# Fitting a nanobody to the isoleucine-rich face of a bacterial HPr domain

The target is the PTS HPr component phosphorylation site domain from Clostridia. HPr proteins are small phosphate carriers in bacterial sugar uptake.

Target sequence: MYCTDIFLPNLEDVKNFVDMTSKYKSLPINLVSDKYVIDAHSIIGIISLDITKPIALKIDSEDVPQSFLVDIEPYIYKNA

The binder is a nanobody, a single antibody domain that reaches its target mainly through three loops, CDR1, CDR2 and CDR3.

Starting binder sequence: QVQLVESGGGLVQAGGSLRLSCAASGSSSIPNAFGWYRQAPGKQRDFLAVITIEGEAVYADSVKGRFTISRDNAKNTAYLQMNSLKVEDTAVYYCAAGRLAYPPQYYWGQGTQVTVSS

Folding the sequences together gives this model.
């Protein structure tokens, strides 16, 4: 399982993030906020979350591509 | 629960315009977001546009500059203004809404057909 925190502080970042995840349609990418679990491929689901705070990203797969790990880097929350 | 009803679809010539409406009912709270999607026969449902409760919008690249999403929070209604329509815009158009709740709630309309003739 791959886990990280992401930060999508504006709507354009959300769109760019979903454009990126659309390259990985078969990857089971989930966003977790409080008790909600949202498909990271669904822009309407993501913008319904509180995007003013970091969101947990989880992938329940052993086959996470290295290209995804590169593509996700701009969105990783770097600070506490 | 929230019900979404699309209207405004129909037959239009290429280069023409249509305005779709999506009325939300069944809740006292307005949706956090409205979105528009479309699905052509034999294809997957494509994202077109989404608008926040504050009126901020983002568009799929394929429709940017031709389509405009808007919302009227007093009427619980979203709109999609479609200009410079092309034959490839022919599809069933779906309204979607997200409401921040525990758990989050997502709603889909039944769709409205848009047909663009050459």
């Amino acid at each position: 399982m791959y886990c990280t925190d992401i930060f999508l502080p504006n709507l354009e970042d959300v769109k760019n993030f979903v454009d990126m995840t659309s390259k990985y349609k078969s990857l089971p990418i989930n966003l977790v906020s409080d008790k909600y679990v949202i498909d990271a491929h669904s822009i309407i689901g993501i913008i319904s979350l509180d995007i003013t705070k970091p969101i947990a990203l989880k992938i329940d797969s052993e086959d996470v591509p290295q290209s995804f790990l590169v593509d996700i880097e701009p969105y990783i929350y770097k600070n506490a | 629960q929230v019900q979404l009803v699309e209207s405004g679809g129909g037959l239009v010539q290429a280069g023409g315009s249509l305005r779709l409406s999506c009325a939300a009912s069944g809740s006292s709270s307005i949706p956090n977001a409205f979105g528009w999607y479309r699905q052509a026969p034999g294809k997957q449902r494509d994202f077109l546009a989404v608008i926040t409760i504050e009126g901020e919008a983002v568009y799929a690249d394929s429709v940017k500059g031709r389509f405009t999403i808007s919302r009227d929070n007093a009427k619980n209604t979203a709109y999609l203004q479609m200009n410079s329509l092309k034959v490839e815009d022919t599809a069933v158009y779906y309204c979607a809404a997200g409401r921040l709740a525990y758990p989050p709630q997502y709603y889909w309309g039944q769709g409205t057909q848009v047909t663009v003739s050459s």

Residues are numbered sequentially along each chain, not by an antibody scheme. Every structure and every outcome here is computed; nothing has been tested at the bench.

## How the starting design sits

The target offers a greasy patch with charged and polar edges. Ile43, Ile44 and Ile47 sit at its center, Leu11 and Lys15 lie on a neighboring helix, and Tyr36 and Ile38 belong to a strand, with Lys35 just beside it.

In the starting design, binder residues Ala33 (CDR1), Phe47 (framework) and Val50 (CDR2) cover Ile43 and Ile47. Thr52, Glu56 and Val58 of CDR2 lean on Leu11, and Val58 also touches Lys15, which forms a salt bridge with binder Asp61. From CDR3, Leu100 meets Tyr36, Ser48 and Leu49; Tyr102 meets Lys35; Pro104 meets Tyr36 and Ile38; and Tyr106 meets Ile38 and Gly45. This is the first working design, the one each new mutant is compared with unless another replaces it.

## CDR1 and CDR2 over the helices

The first mutant carries Gly35 to Phe, in CDR1. Gly35 has no side chain and only grazes target Ile44. The Gly35 to Phe variant shows much poorer predicted binding, so the working design stays. The model cannot place the binder reliably, so there are no new contacts to read. A likely reason is size: a large ring may not fit where glycine sat.

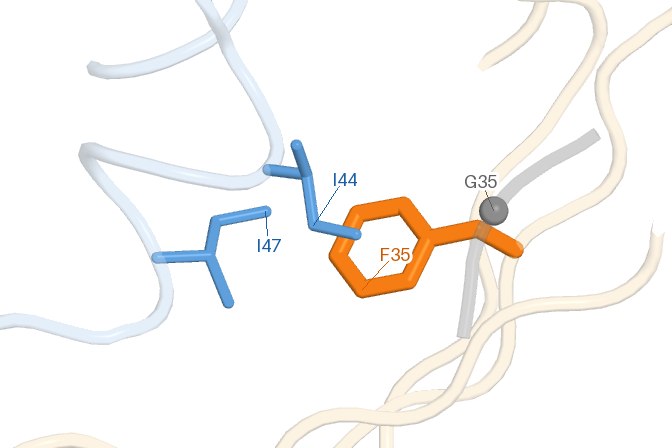
Gly35 to Phe, with the old side chain gray, the new one orange and target residues Ile44 and Ile47 blue. Throughout, dashed lines are the polar contacts of just the one model drawn; the text counts only contacts that most of the models share.

The next mutation is Glu56 to Asp, in CDR2. Glu56 rests against Leu11 of the target. With Glu56 to Asp, the binder may well bind the target just as before, by the model's estimate, and the working design is kept. Asp56 only skims Leu11, as expected of a shorter side chain, and Tyr106 loses its contact with Ile38. Neither loss seems to matter much.

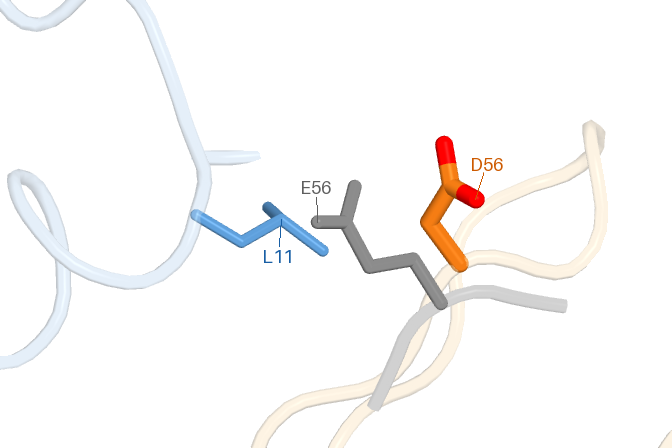
Glu56 to Asp, beside target residue Leu11.

Gly35 changes again, this time to Ser, a much smaller step than Phe. The old residue is the same glycine grazing Ile44. Should Gly35 to Ser be adopted, the target will be held more weakly, the model predicts, and the mutation is dropped. Again the pose is too uncertain to give contacts. Even a small polar group may be unwelcome beside the greasy Ile44.

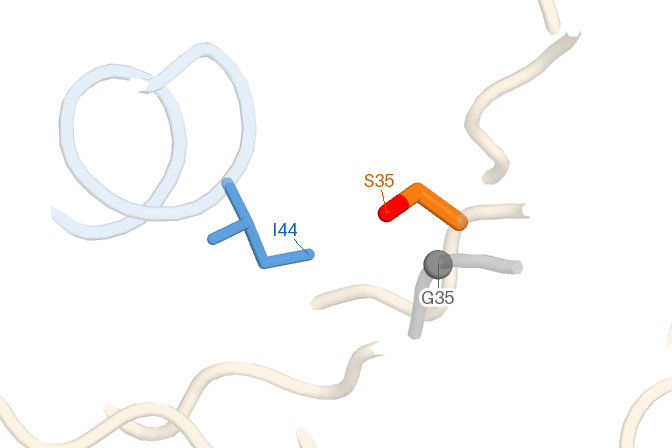
Gly35 to Ser, beside target residue Ile44.

Val58 to Met is next, in CDR2. Val58 touches both Leu11 and Lys15. Predicted binding by the Val58 to Met variant trails that of the working design, which remains in place. With no dependable pose, the contacts cannot explain the result; the longer, more flexible side chain may simply suit this spot less well than compact valine.

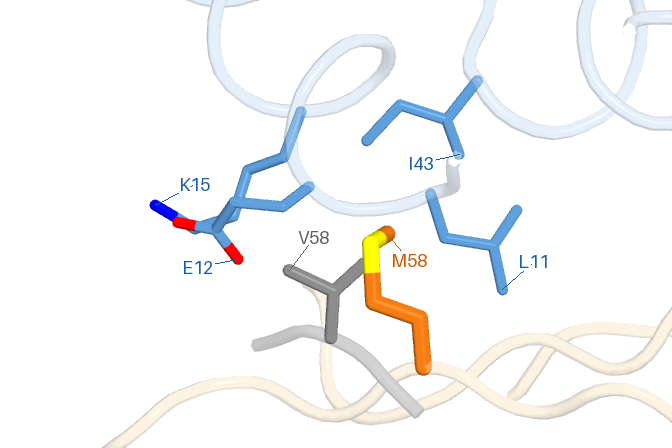
Val58 to Met, with target residues Leu11, Glu12, Lys15 and Ile43.

Val50 to Leu follows, in the middle of CDR2's contact with the patch. Val50 packs against Ile43 and Ile47. After Val50 to Leu, the binder is predicted to bind as before, so the working design does not change. Leu50 reaches Leu11, Ile43 and Ile44 but gives up Ile47, while Tyr106 loses Ile38. One greasy side chain has replaced another, and the gains and losses may roughly cancel.

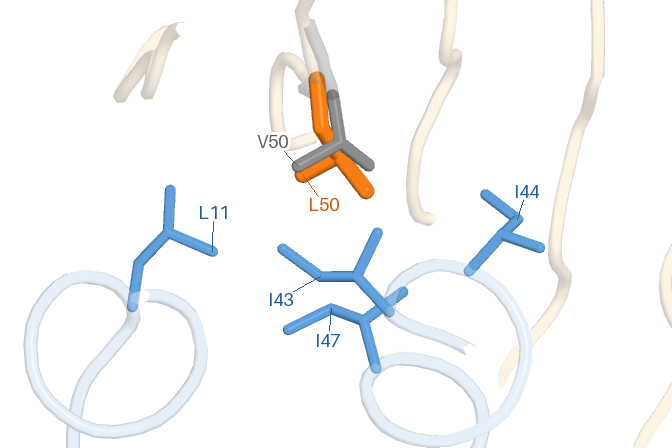
Val50 to Leu, with target residues Leu11, Ile43, Ile44 and Ile47.

The next mutant has Thr52 to Arg, also in CDR2. Thr52 is a small residue touching only Leu11. The Thr52 to Arg variant shows better predicted binding and becomes the working design. Arg52 keeps Leu11, adds Ile47, and its side chain hydrogen-bonds to the backbone of Ile47. Val50 also gains Ile44, though Tyr106 loses Ile38. The longer side chain's extra reach is a plausible reason for the gain.

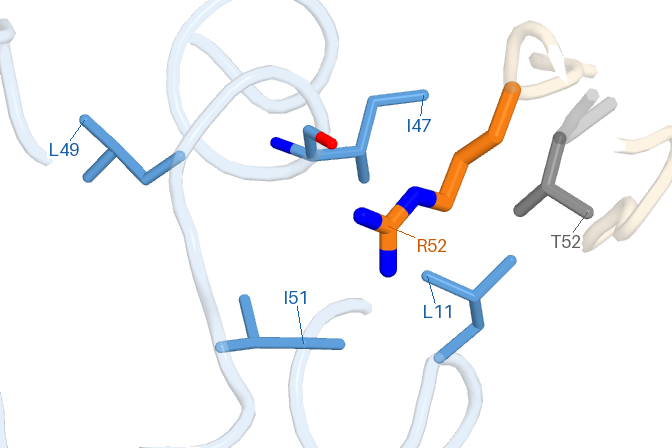
Thr52 to Arg, with target residues Leu11, Ile47, Leu49 and Ile51.

## CDR3 along the strand

With Arg52 in place, the next mutation is Tyr102 to Gly, in CDR3. Tyr102 packs on Lys35 and Tyr36 and hydrogen-bonds to Lys35. With Tyr102 to Gly, the binder may well bind the target less avidly, according to the prediction, and the working design stands. Gly102 has no lasting contact with the target. Pro104 gains Tyr36 and Tyr106 gains Ile38, but Asn32 loses Ser48, and Ala33 and Val50 both lose Ile44. Removing the whole side chain probably leaves this edge uncovered.

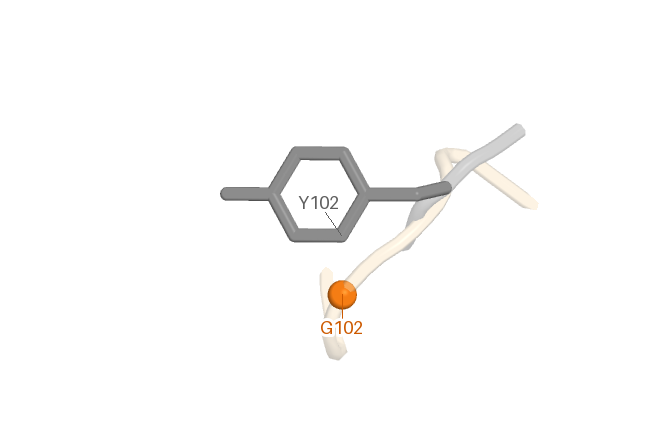
Tyr102 to Gly, with the old binder laid onto the new pose and no target residue close enough to be drawn.

Tyr106 to Leu comes next, toward the end of CDR3. In the working design, Tyr106 packs on Ile44 and Gly45. Should Tyr106 to Leu be adopted, the target will be held more weakly, on the model's reckoning, so tyrosine stays. Leu106 keeps Ile44 but loses Gly45, while Arg52 picks up Ile51. Leucine lacks the broad aromatic ring, which may be what this position misses.

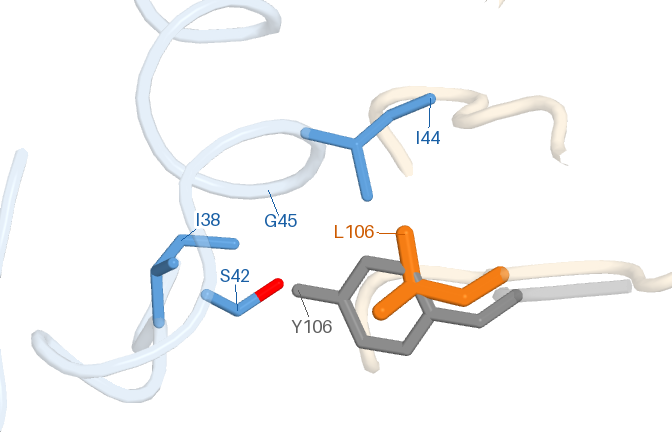
Tyr106 to Leu, with target residues Ile38, Ser42, Ile44 and Gly45.

The same tyrosine, with the same contacts, now becomes Asp. Predicted binding by the Tyr106 to Asp variant trails that of the working design, which is retained. Asp106 finds a hydrogen bond to Ser42 but no longer packs on Ile44 or Gly45, and Val50 loses Ile44. One polar contact seems a poor exchange for the greasy surface given up.

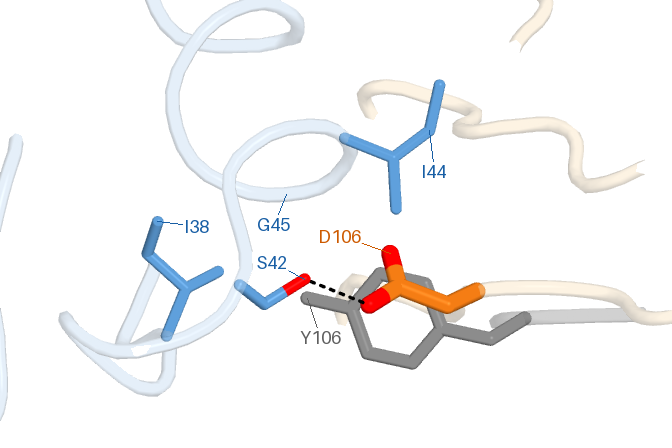
Tyr106 to Asp, with target residues Ile38, Ser42, Ile44 and Gly45.

## CDR2 and CDR1 again

Arg52 to Gln keeps a polar side chain but removes its positive charge. Arg52 packs on Leu11 and Ile47 and hydrogen-bonds to the backbone of Ile47. After Arg52 to Gln, the binder is predicted to bind more loosely, and arginine is kept. Yet Gln52 makes every one of those contacts, so they do not explain the drop. The lost charge is one possible cause.

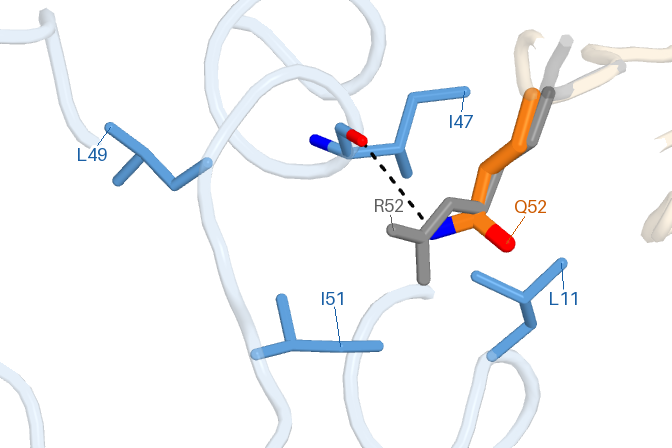
Arg52 to Gln, with target residues Leu11, Ile47, Leu49 and Ile51.

Gly35 to Met returns to CDR1, where glycine still only grazes Ile44. The Gly35 to Met variant shows much poorer predicted binding, and the working design is unchanged. Met35 does pack on Ile43 and Ile44, but Ala33 loses Ile44, and Val50 loses both Ile43 and Ile44. The bulky newcomer appears to displace neighbors that already covered the patch.

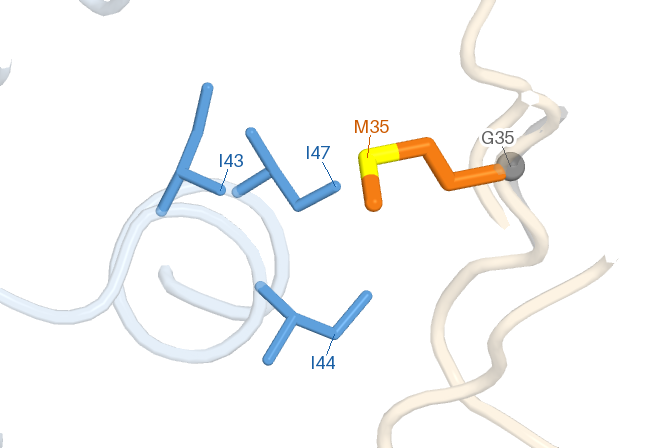
Gly35 to Met, with the old binder laid onto the new pose and target residues Ile43, Ile44 and Ile47.

Arg52 to Glu reverses the charge at a position that touches Leu11 and Ile47 and hydrogen-bonds to the latter's backbone. With Arg52 to Glu, the binder may well bind the target far less avidly, the model suggests, so Arg52 remains. Glu52 keeps only Leu11. Val50 loses Ile44, and the salt bridge between binder Lys64 and target Glu12 disappears. A negative charge seems poorly suited to this place.

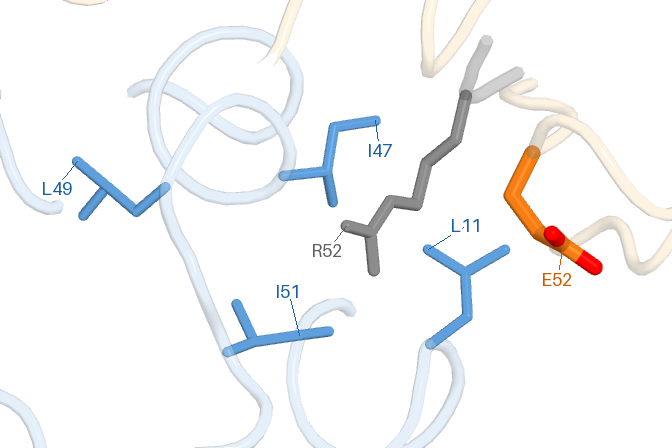
Arg52 to Glu, with target residues Leu11, Ile47, Leu49 and Ile51.

## The middle and base of CDR3

Leu100 to Met exchanges one greasy side chain for a more flexible one. Leu100 packs on Tyr36, Ser48 and Leu49. Should Leu100 to Met be adopted, the target will be held more weakly, the prediction says, and leucine stays. Met100 keeps Ser48 and Leu49 and adds Asp50, but leaves Tyr36, which Pro104 now touches. Asn32 loses Ser48, Ala33 loses Ile44 and Val50 loses Ile43. Methionine's flexibility may make it a less settled anchor.

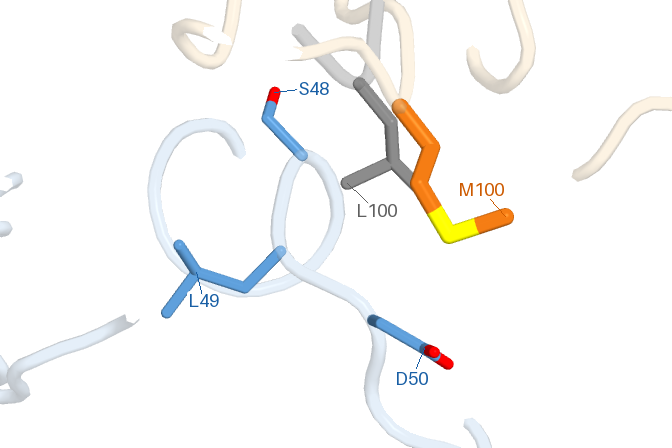
Leu100 to Met, with the old binder laid onto the new pose and target residues Ser48, Leu49 and Asp50.

Tyr102 to Ile replaces a polar ring with a compact aliphatic side chain. Tyr102 packs on Lys35 and Tyr36 and hydrogen-bonds to Lys35. Predicted binding by the Tyr102 to Ile variant far surpasses that of the working design, and it takes over that role. Ile102 still packs on both residues, without the hydrogen bond. Compact, greasy packing may suit this spot better, although the contacts alone do not account for so large a gain.

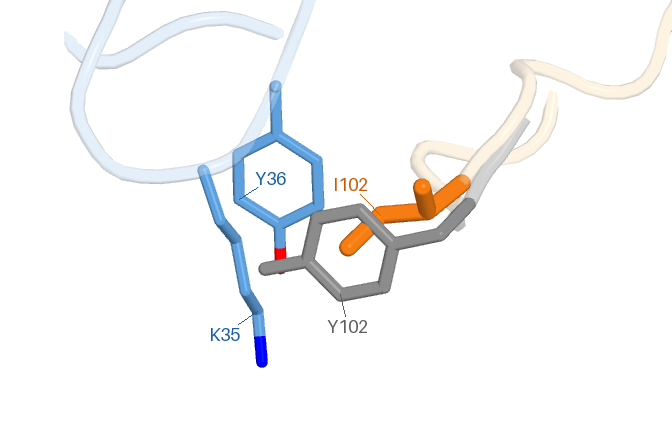
Tyr102 to Ile, with target residues Lys35 and Tyr36.

Ile102 to Phe puts a ring back at that position, now without tyrosine's hydroxyl. Ile102 packs on Lys35 and Tyr36. After Ile102 to Phe, the binder is predicted to bind far more loosely, so isoleucine is kept. Phe102 merely brushes the two residues. The flat, bulky ring perhaps settles less well here than isoleucine does.

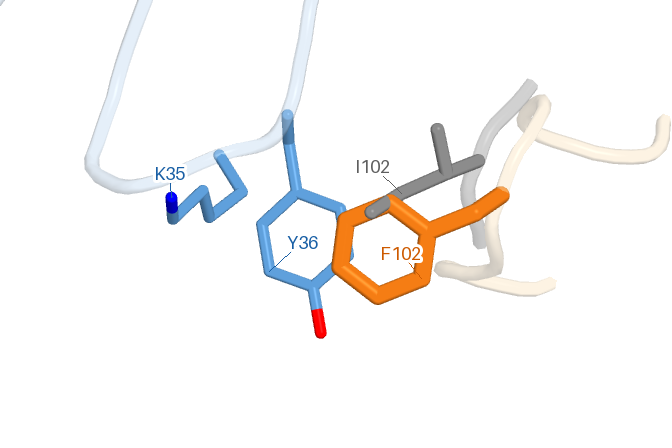
Ile102 to Phe, with target residues Lys35 and Tyr36.

Leu100 to Glu brings a charge to a greasy contact. In the current working design, Leu100 packs on Tyr36 and Ser48. The Leu100 to Glu variant shows much poorer predicted binding and is set aside. Glu100 is left with only faint contact to those residues. Pro104 gains Tyr36, but Val50 loses Ile43 and Ile44, and Arg52 loses Ile47. A charged group is probably costly to bury here.

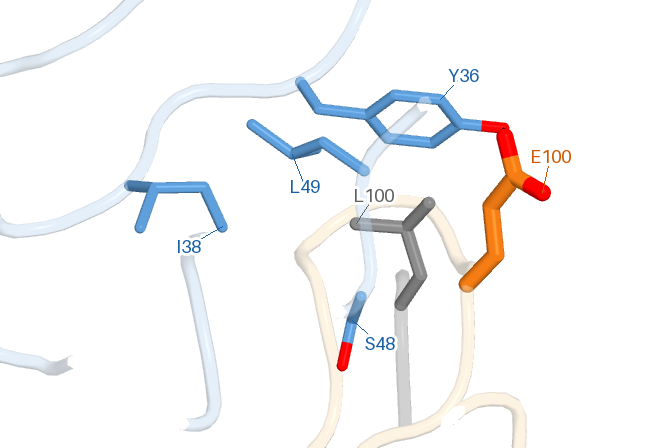
Leu100 to Glu, with target residues Tyr36, Ile38, Ser48 and Leu49.

Gly98 to Phe adds a large ring near the start of CDR3, where glycine only grazes Ile44. With Gly98 to Phe, the binder may well bind the target more avidly, the model indicates, and this becomes the working design. Phe98 packs on Ile38, Ile44, Gly45 and Ser48. Leu100 gains Ile38 but loses Ser48; Tyr106 leaves Gly45 and both packs on and hydrogen-bonds to Ser42; Asn32 loses Ser48. The ring's new greasy contact is the likely benefit.

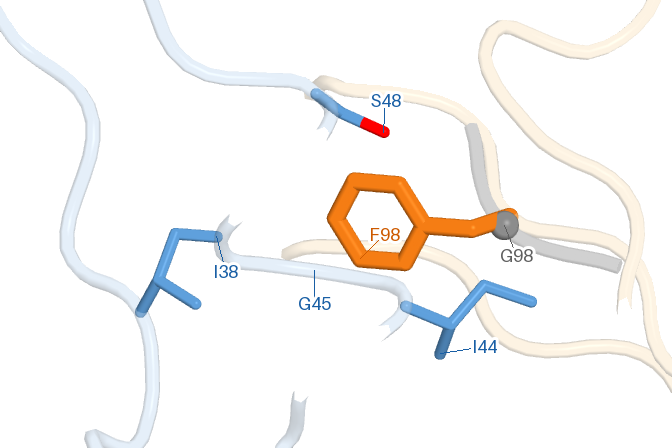
Gly98 to Phe, with target residues Ile38, Ile44, Gly45 and Ser48.

Leu100 to His is made beside the new Phe98. Leu100 now packs on Tyr36 and Ile38. Should Leu100 to His be adopted, the target will be held more weakly, as modelled, and leucine is kept. His100 touches Tyr36, Ser48 and Leu49, and its side chain hydrogen-bonds to the backbone of Ser48. Val58 gains Ile47 while Ala33 loses it. The more polar ring gives up Ile38, which may outweigh the added contacts.

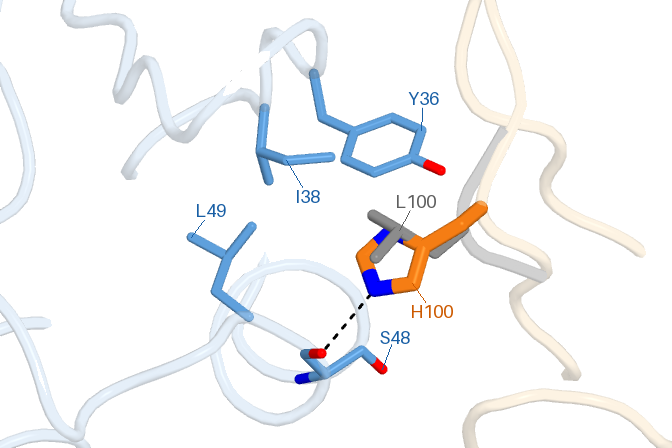
Leu100 to His, with target residues Tyr36, Ile38, Ser48 and Leu49.

Leu100 to Ile keeps the side chain greasy and about the same size. Leu100 again starts from Tyr36 and Ile38. Predicted binding by the Leu100 to Ile variant resembles that of the working design, which is left as it is. Ile100 keeps Tyr36 but not Ile38. The similar character of the two residues probably explains the small effect.

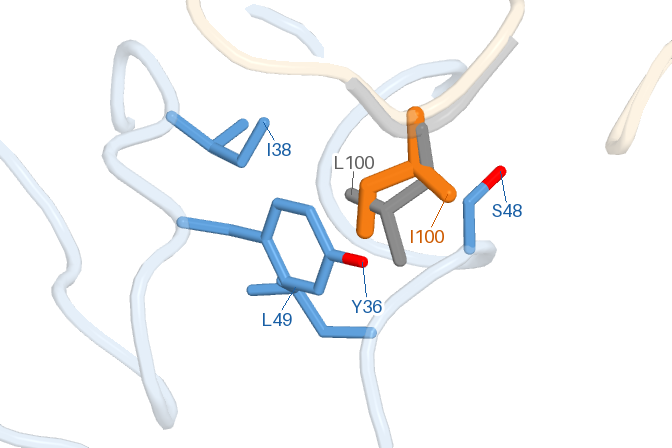
Leu100 to Ile, with target residues Tyr36, Ile38, Ser48 and Leu49.

The best design overall is therefore the starting nanobody with Thr52 to Arg, Tyr102 to Ile and Gly98 to Phe, and its predicted binding is far better than the start's.

Final binder sequence: QVQLVESGGGLVQAGGSLRLSCAASGSSSIPNAFGWYRQAPGKQRDFLAVIRIEGEAVYADSVKGRFTISRDNAKNTAYLQMNSLKVEDTAVYYCAAFRLAIPPQYYWGQGTQVTVSS

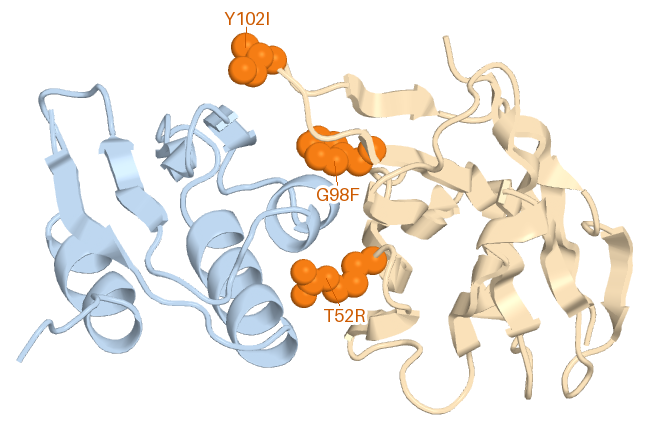
The whole final complex, with the target pale blue, the binder pale orange and the side chains that differ from the start shown as orange spheres.

## What this target wants from a binder

The predictions favor a greasy binder surface over the isoleucine patch, with charges kept to its edges. At position 50, valine and leucine are predicted to serve about equally well. Position 35 is best left as glycine, since Ser, Met and Phe are all predicted to weaken binding. Position 98 is the opposite case: there, a large aromatic ring in place of glycine is expected to help.

On the Leu11 side, position 52 favors arginine over threonine, glutamine and especially glutamate, which points to reach and positive charge together, though the contacts do not show why glutamine falls short. Valine is preferred to methionine at position 58, and position 56 tolerates either acid. The final model also keeps two salt bridges at this edge, Asp61 with target Lys15 and Lys64 with target Glu12; neither binder residue was varied, so their worth is untested.

Along the strand, position 100 wants leucine or isoleucine against Tyr36; methionine and histidine are predicted to be worse, and glutamate much worse. Position 102 favors isoleucine over both tyrosine and phenylalanine beside Lys35 and Tyr36, and glycine is also a poor choice. Position 106 favors tyrosine over leucine or aspartate near Ile44.

The main things to avoid are acidic side chains at positions 52, 100 and 106, and added bulk at position 35. A new contact is not proof of a better design: Met35, Asp106 and His100 all gain contacts, yet each is predicted to bind less well.